An antibody Fv against a DUF6848 domain-containing protein

The binder covers a mostly helical surface of a DUF6848 domain-containing protein from Deinococcus cellulosilyticus, where aromatic and aliphatic side chains lie among charged ones, beside a loop.

Target sequence: MLKTTVIQINDDTNDTTHEFTFREPTTPVVSRYFSMAGKNLPKASHEFCNDTIVPEQKDQWLNVLQTKPGYAVQAANRMLDLLGYGAETKKIERPTGSNKESA

Starting Fv: VH: EVQLLQSGAELVRPGALVKLSCKASGFSIKFFYIHWVKQRPEQGLEWFGWIFVVAGTTIYDPKFQGKASITADTSSNTAYLQLSSLTSEDTAVYYCAGASFLNRALKYWGQGTSVTVSS VL: DVLMTQTPLSLPVSLGDQASISCRSSQSFLNSYLKNNLEWYLQKPGQSPKLLIYKVSNRASGVPDRFSGSGSGTDFTLKISRVEAEDLGVYYCFQGAFNPPTFGGGTKLEIK

Co-folded model of the target and the binder:
Amino acid sequence: MLKTTVIQINDDTNDTTHEFTFREPTTPVVSRYFSMAGKNLPKASHEFCNDTIVPEQKDQWLNVLQTKPGYAVQAANRMLDLLGYGAETKKIERPTGSNKESA
Amino acid sequence: EVQLLQSGAELVRPGALVKLSCKASGFSIKFFYIHWVKQRPEQGLEWFGWIFVVAGTTIYDPKFQGKASITADTSSNTAYLQLSSLTSEDTAVYYCAGASFLNRALKYWGQGTSVTVSS
Amino acid sequence: DVLMTQTPLSLPVSLGDQASISCRSSQSFLNSYLKNNLEWYLQKPGQSPKLLIYKVSNRASGVPDRFSGSGSGTDFTLKISRVEAEDLGVYYCFQGAFNPPTFGGGTKLEIK
């Protein structure tokens, strides 16, 4: 079992905080998310979270989604952001005469 | 500097095919949606498609299906718009615009490519 | 396609006036997981469009605080508290709550 991440989801209307723990997604889980998110973001997000929620919180998580389904979109976004997928990568210009990125 | 740089103006005949490019610098398009937006002379903005680059998935406005083909190449950091069977109705400026998968707002815009279809 | 109707089509103002632009959707955003995906863009003459407001009410970087956005459901509003010459151009609302995304028809802000 690898790393876990605790995601806090704030319910500003009720001034409450929900805490759910998710496991680090595998590469296939991330790939499936991206293949689906463009056309069906809610489904992609729900499946991403279902595949990563720790087993002991799965029933609690699914219950929350019945009334607050948008949490799946927020949680997936937050986890992928923390993994660096949303980072704007600045291209680094290398000095002439060196090619470290060949191949 | 972050930018989207589009290919140069096109003057073409009816029935022709044209392929426009949109090259990003200062960021990777891999996890971006690249949108294409049409603006006819003195008309409004008309969205017609995007590609989610990492997945290669596309969505088109139904009015433009069969007219347009959107592709992208992460190795060259470039998106493409191919327009086929050109008519005078295709005379317009074509913009590309980039949105991160996280925010989805059209934060980056190219300068536009003018396409003129002349008999 | 979701129709985004902007009013007015043309908005003549004097410099320093308050301006208000309306955008109405043919579909309610309240039933979308992306219910806040409403944006405003300004296209100045001869330029590419530029993002002003995202997620209904958030100003993009560098956008003056005289611009504000509001709304929900089907009705959205962009307000400019004091119009300056640099604000002239055509304003577009844009929805990303439904596929395909769609622009409104535009509102031309011009000096009377």

Numbering runs sequentially along each chain. Binder residues are marked heavy or light; all others belong to the target. Every structure and outcome here is computed rather than measured. Each mutant is built on and compared with the template, the best design so far.

1. Heavy F32P/light Y33D changes a CDR-H1 ring that grazes target E88 and a CDR-L1 ring resting on P42 and P69. Binding-wise, the mutant is predicted to be severely impaired. It has no reliable placement. Aspartate may cover the prolines poorly, or the new proline may distort CDR-H1.

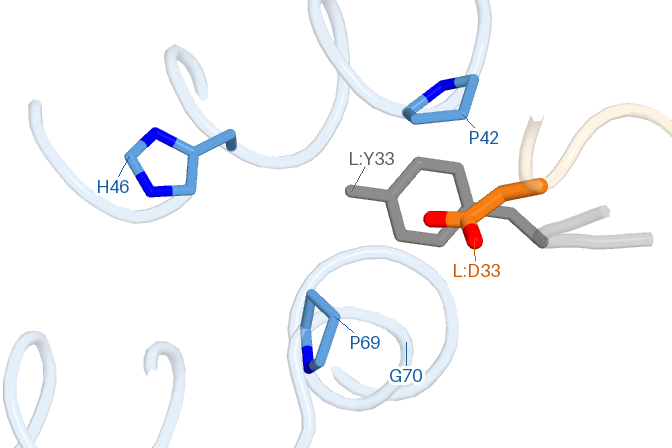
Light Y33D near target P42, H46 and P69, with the old side chain gray, the new one orange and target residues blue. Each close-up shows one of several predicted models, with close polar atoms joined by dashes; the discussion ignores those that don't recur across predictions.

2. Heavy Y33F/F52T alters rings lying against target G38 and F34, respectively. Under these changes, the modelled interaction is strongly disfavoured. No dependable pose emerges. Threonine probably cannot replace an aromatic contact, though the missing tyrosine hydroxyl could also matter.

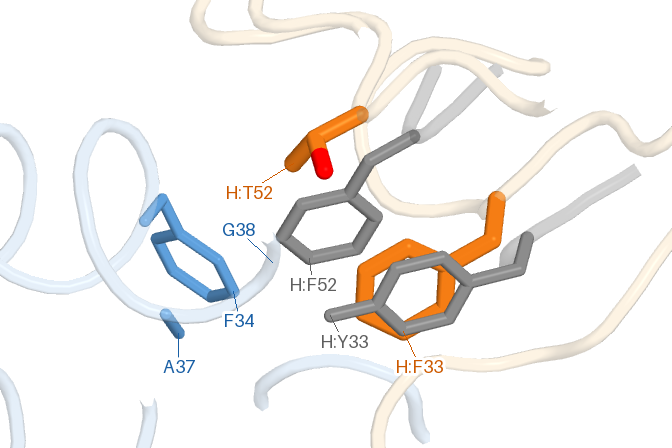
Heavy Y33F/F52T with target F34, A37 and G38.

3. Heavy F31W/light L34Y replaces a phenylalanine touching target F34 and Y85 and a leucine touching L41. Relative to the template, predicted binding deteriorates sharply. The binder's position becomes uncertain, perhaps because one or both larger rings crowd a close fit.

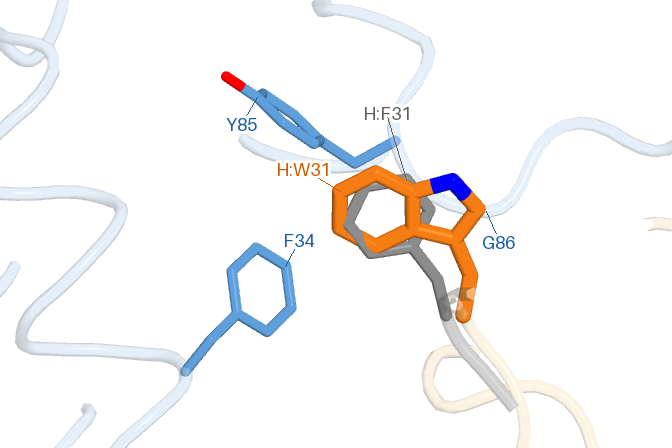
Heavy F31W beside target F34 and Y85.

4. Heavy F101V/L102N changes CDR-H3, where the phenylalanine meets target Y33, F34, L80 and Y85, and the leucine meets N77, D81 and G86. Carrying both, the Fv is probably a far weaker binder. It cannot be placed with confidence. A smaller side chain and a polar one likely give up much hydrophobic burial.

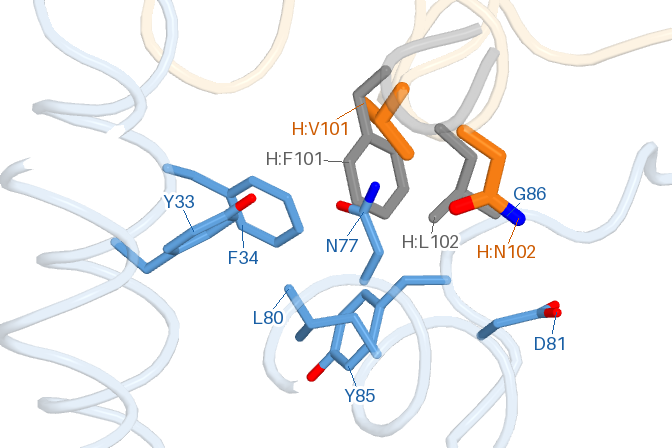
Heavy F101V/L102N laid onto the template's pose, among target F34, N77, L80 and Y85.

5. Heavy S100N/Y108K replaces, in CDR-H3, a serine without lasting target contact and a tyrosine that lies against and hydrogen-bonds to E88. Predicted binding is improved, and this mutant becomes the template. Heavy N100 hydrogen-bonds to E88 and the G86 backbone, heavy K108 forms a salt bridge with E88, and heavy Y33 gains a bond to the G38 backbone. Better polar pairing with the loop plausibly helps, but neither change is isolated.

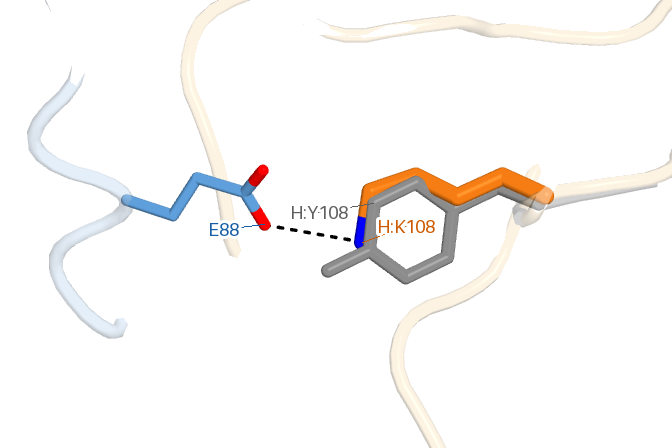
Heavy Y108K beside target E88.

6. Heavy T57S/K108Y trims a CDR-H2 threonine that brushes target S35 and reverts the lysine paired with E88. The interaction is expected to be favoured, so both changes carry forward. Heavy Y108 hydrogen-bonds to E88, and heavy S57 meets K39. Heavy F52 reaches G38, heavy A55 reaches S35, and heavy T58 makes a backbone hydrogen bond with K39. Heavy Y33 loses its new bond, and heavy W50 and I59 loosen their packing. Serine may let CDR-H2 reseat, and the salt bridge appears dispensable.

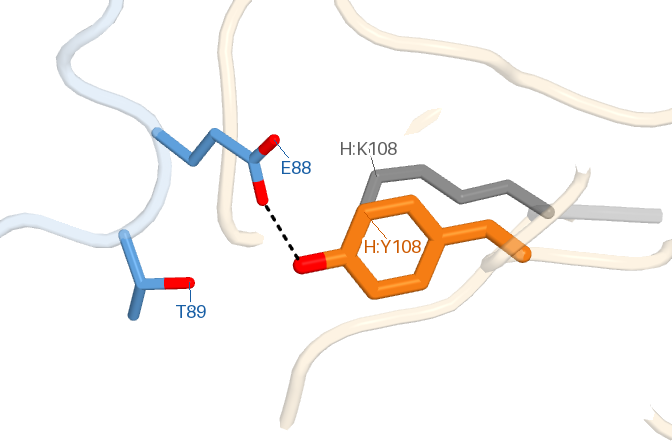
Heavy K108Y near target E88 and T89.

7. Heavy Y33D/I59E puts acids in place of a ring on target G38 and an isoleucine skimming G38 and K39. Against the template, computed binding falls steeply. No trustworthy arrangement is found. Glutamate might pair with K39, but the lost cover and the cost of desolvating the acids may outweigh that.

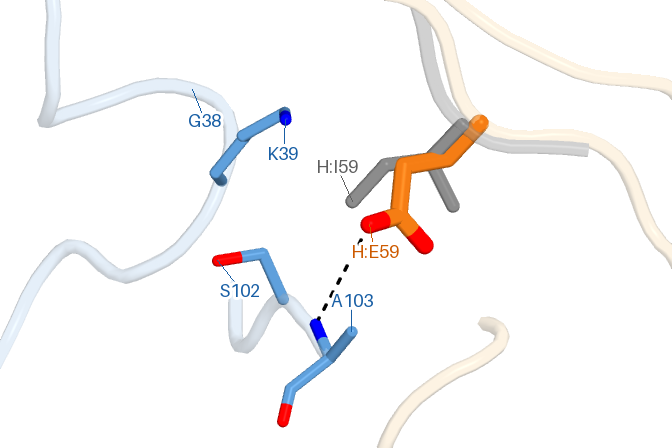
Heavy I59E near target G38 and K39.

8. Heavy F52Q/S57V changes the ring over target F34 and G38 and the serine against K39. The mutant is probably a much weaker binder than the template. Its docking is unresolved. As in mutant 2, losing the heavy F52 ring is a suspect, although branched valine may also fit badly.

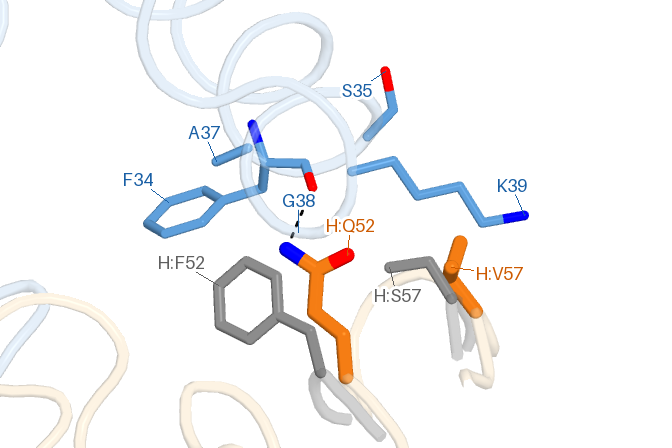
Heavy F52Q/S57V with target F34, G38 and K39.

9. Heavy Y33W/L102I enlarges the ring on target G38 and reshapes the leucine against N77, D81 and G86. Binding is predicted to be badly impaired. Heavy I102 keeps those neighbours and adds L80, but heavy W33 finds no stable contact. Despite extra packing elsewhere, hydrogen bonds from heavy T58 to K39 and heavy N100 to G86 disappear, suggesting that the loops sit less well.

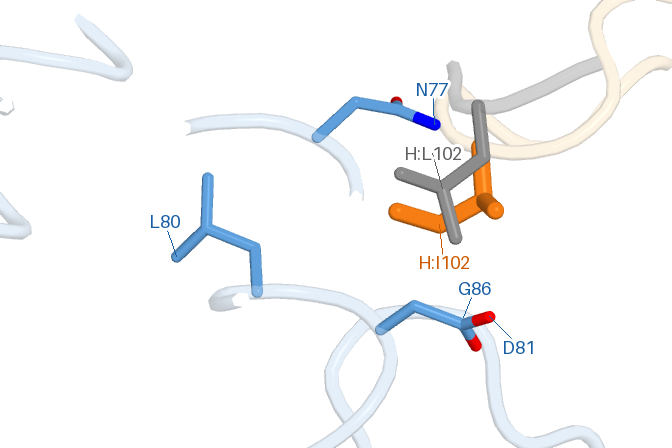
Heavy L102I among target N77, L80, D81 and G86.

10. Heavy T58D/F101Y alters the threonine with a backbone bond to target K39 and the ring against F34, L80 and Y85. In the model, the interaction is heavily disfavoured. The complex has no convincing geometry. A hydroxyl may be costly in that largely nonpolar site, though aspartate could also disturb CDR-H2.

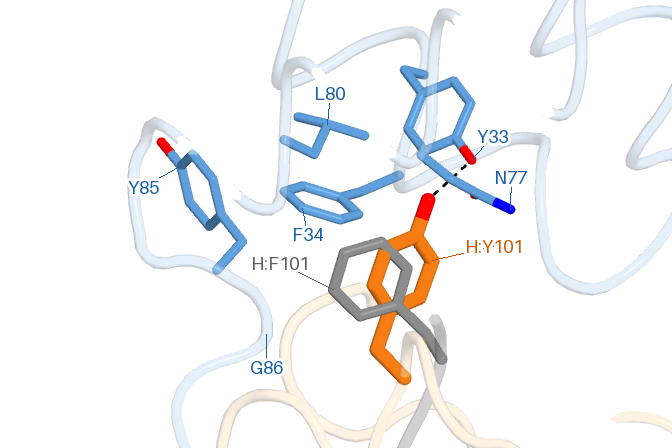
Heavy F101Y among target Y33, F34, L80 and Y85.

11. Heavy F31I/Y108W replaces the ring on target F34 and Y85 and the tyrosine bonded to E88. Predicted binding deteriorates greatly, and the pose is indeterminate. Together with mutant 3, this hints that heavy 31 needs phenylalanine's size and shape, but tryptophan's bulk at heavy 108 may contribute.

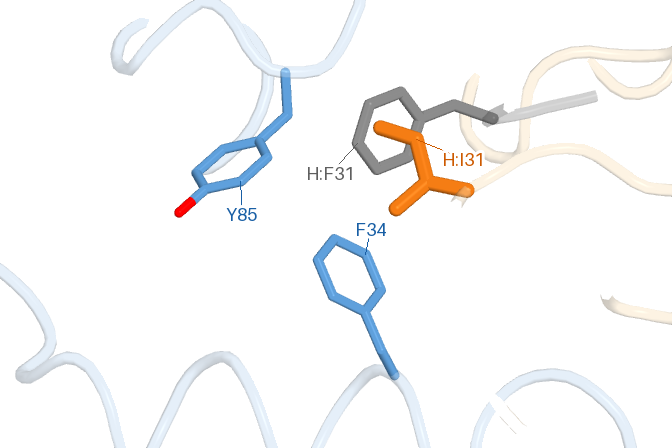
Heavy F31I beside target F34 and Y85.

12. Heavy R104F/light Y33T changes a CDR-H3 arginine at the fringe of target L41 and the tyrosine covering P42, P69 and V73. With these, the Fv probably binds far more weakly. No credible complex forms. Threonine seems too short to span that patch, while the arginine's role remains unclear.

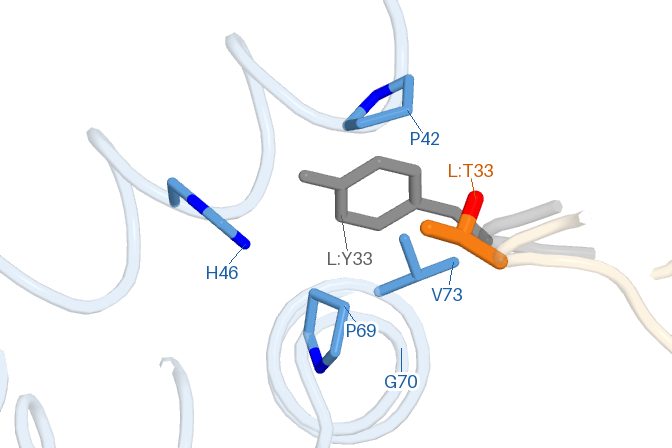
Light Y33T near target P42, P69 and V73.

13. Heavy T58P/I59L alters the threonine with a backbone bond to target K39 and the isoleucine lightly touching G38 and K39. Modelled binding is impaired. Heavy P58 merely grazes K39, and heavy L59 holds no contact. Proline restricts the backbone, which may explain the missing bond.

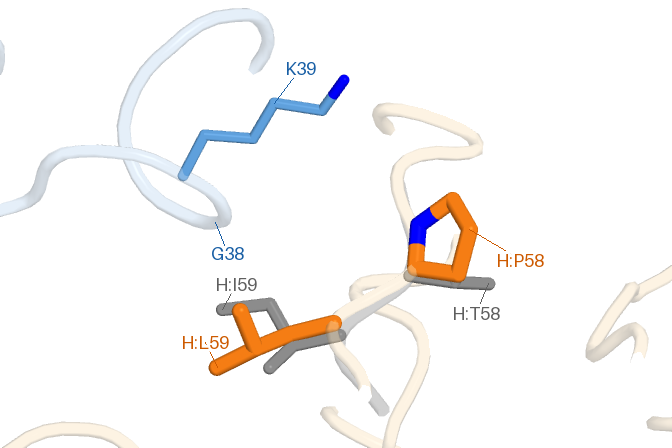
Heavy T58P/I59L beside target G38 and K39.

14. Heavy Y108F/light K35P removes the hydroxyl bonded to target E88 and replaces a CDR-L1 lysine that makes no regular contact. The interaction is predicted to be favoured, making this the template. Heavy F108 only brushes E88, and light P35 stays clear of the target. Elsewhere, heavy W50 hydrogen-bonds to the G38 backbone, heavy S57 gains G38, and heavy I59 regains K39. Proline might stiffen CDR-L1, but the changed residues' own contacts do not explain the gain.

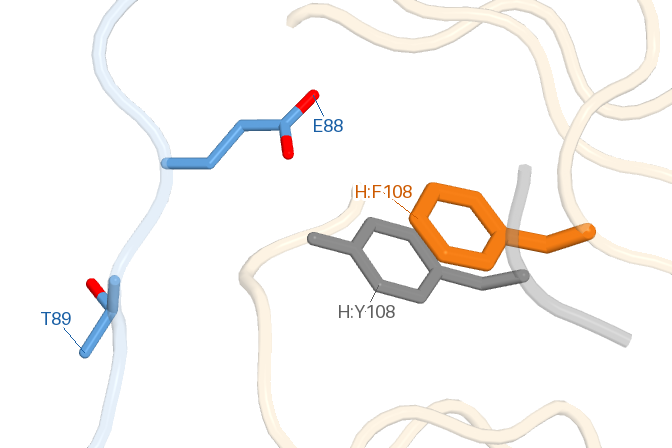
Heavy Y108F near target E88 and T89.

15. Heavy F101Y/light Y33N changes the ring among target Y33, F34, L80 and Y85, and the tyrosine that covers P42, H46, P69 and V73 while hydrogen-bonding to H46. Relative to the template, expected binding drops sharply. The placement is again unreliable. Both positions have featured in earlier losses, and added polarity or lost ring area could be responsible.

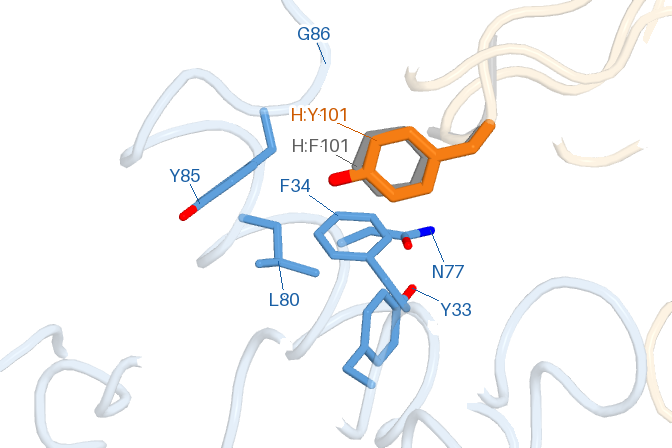
Heavy F101Y with target Y33, F34, L80 and Y85.

16. Heavy A55S/S57T changes the alanine against target S35 and the serine against G38 and K39. Carrying these, the Fv is probably a weaker binder. Heavy T57 keeps both neighbours, but heavy S55 only skims F34 and S35. Heavy Y33 and W50 lose their G38 contacts, and heavy F52 leaves A37. Slightly larger side chains may push CDR-H2 off the helix, consistent with mutant 6.

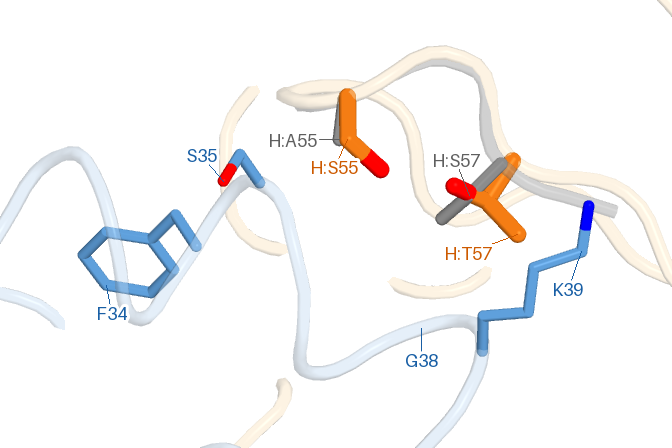
Heavy A55S/S57T with target F34, S35, G38 and K39.

The best design is mutant 14, predicted to bind far better than the start. It carries heavy T57S/S100N/Y108F and light K35P.

Final Fv: VH: EVQLLQSGAELVRPGALVKLSCKASGFSIKFFYIHWVKQRPEQGLEWFGWIFVVAGSTIYDPKFQGKASITADTSSNTAYLQLSSLTSEDTAVYYCAGANFLNRALKFWGQGTSVTVSS VL: DVLMTQTPLSLPVSLGDQASISCRSSQSFLNSYLPNNLEWYLQKPGQSPKLLIYKVSNRASGVPDRFSGSGSGTDFTLKISRVEAEDLGVYYCFQGAFNPPTFGGGTKLEIK

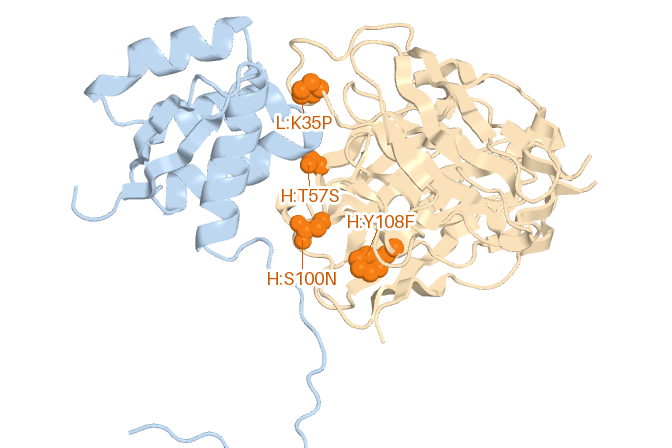
The final complex, target pale blue and binder pale orange, with side chains that differ from the start as orange spheres.

Because changes came in pairs, individual preferences remain inferences. The predictions favour phenylalanines at heavy 31, 52 and 101 around target F34, with heavy 31 and 101 also meeting Y85, and leucine at heavy 102 against N77 and D81. They favour tyrosine at light 33 over the patch containing P42 and P69, and leucine at light 34 on L41.

Along target S35 to K39, they favour small residues at heavy 55 and 57, backbone hydrogen bonds involving heavy Y33, W50 and T58, and heavy I59 against K39. At the loop, asparagine at heavy 100 suits G86 and E88, while heavy 108 needs neither a charge nor a hydroxyl. Proline is accommodated at light 35. The predictions argue against shrinking or enlarging the packed rings, adding polarity to the hydrophobic contacts, and placing acids or proline at the CDR-H2 contact with K39.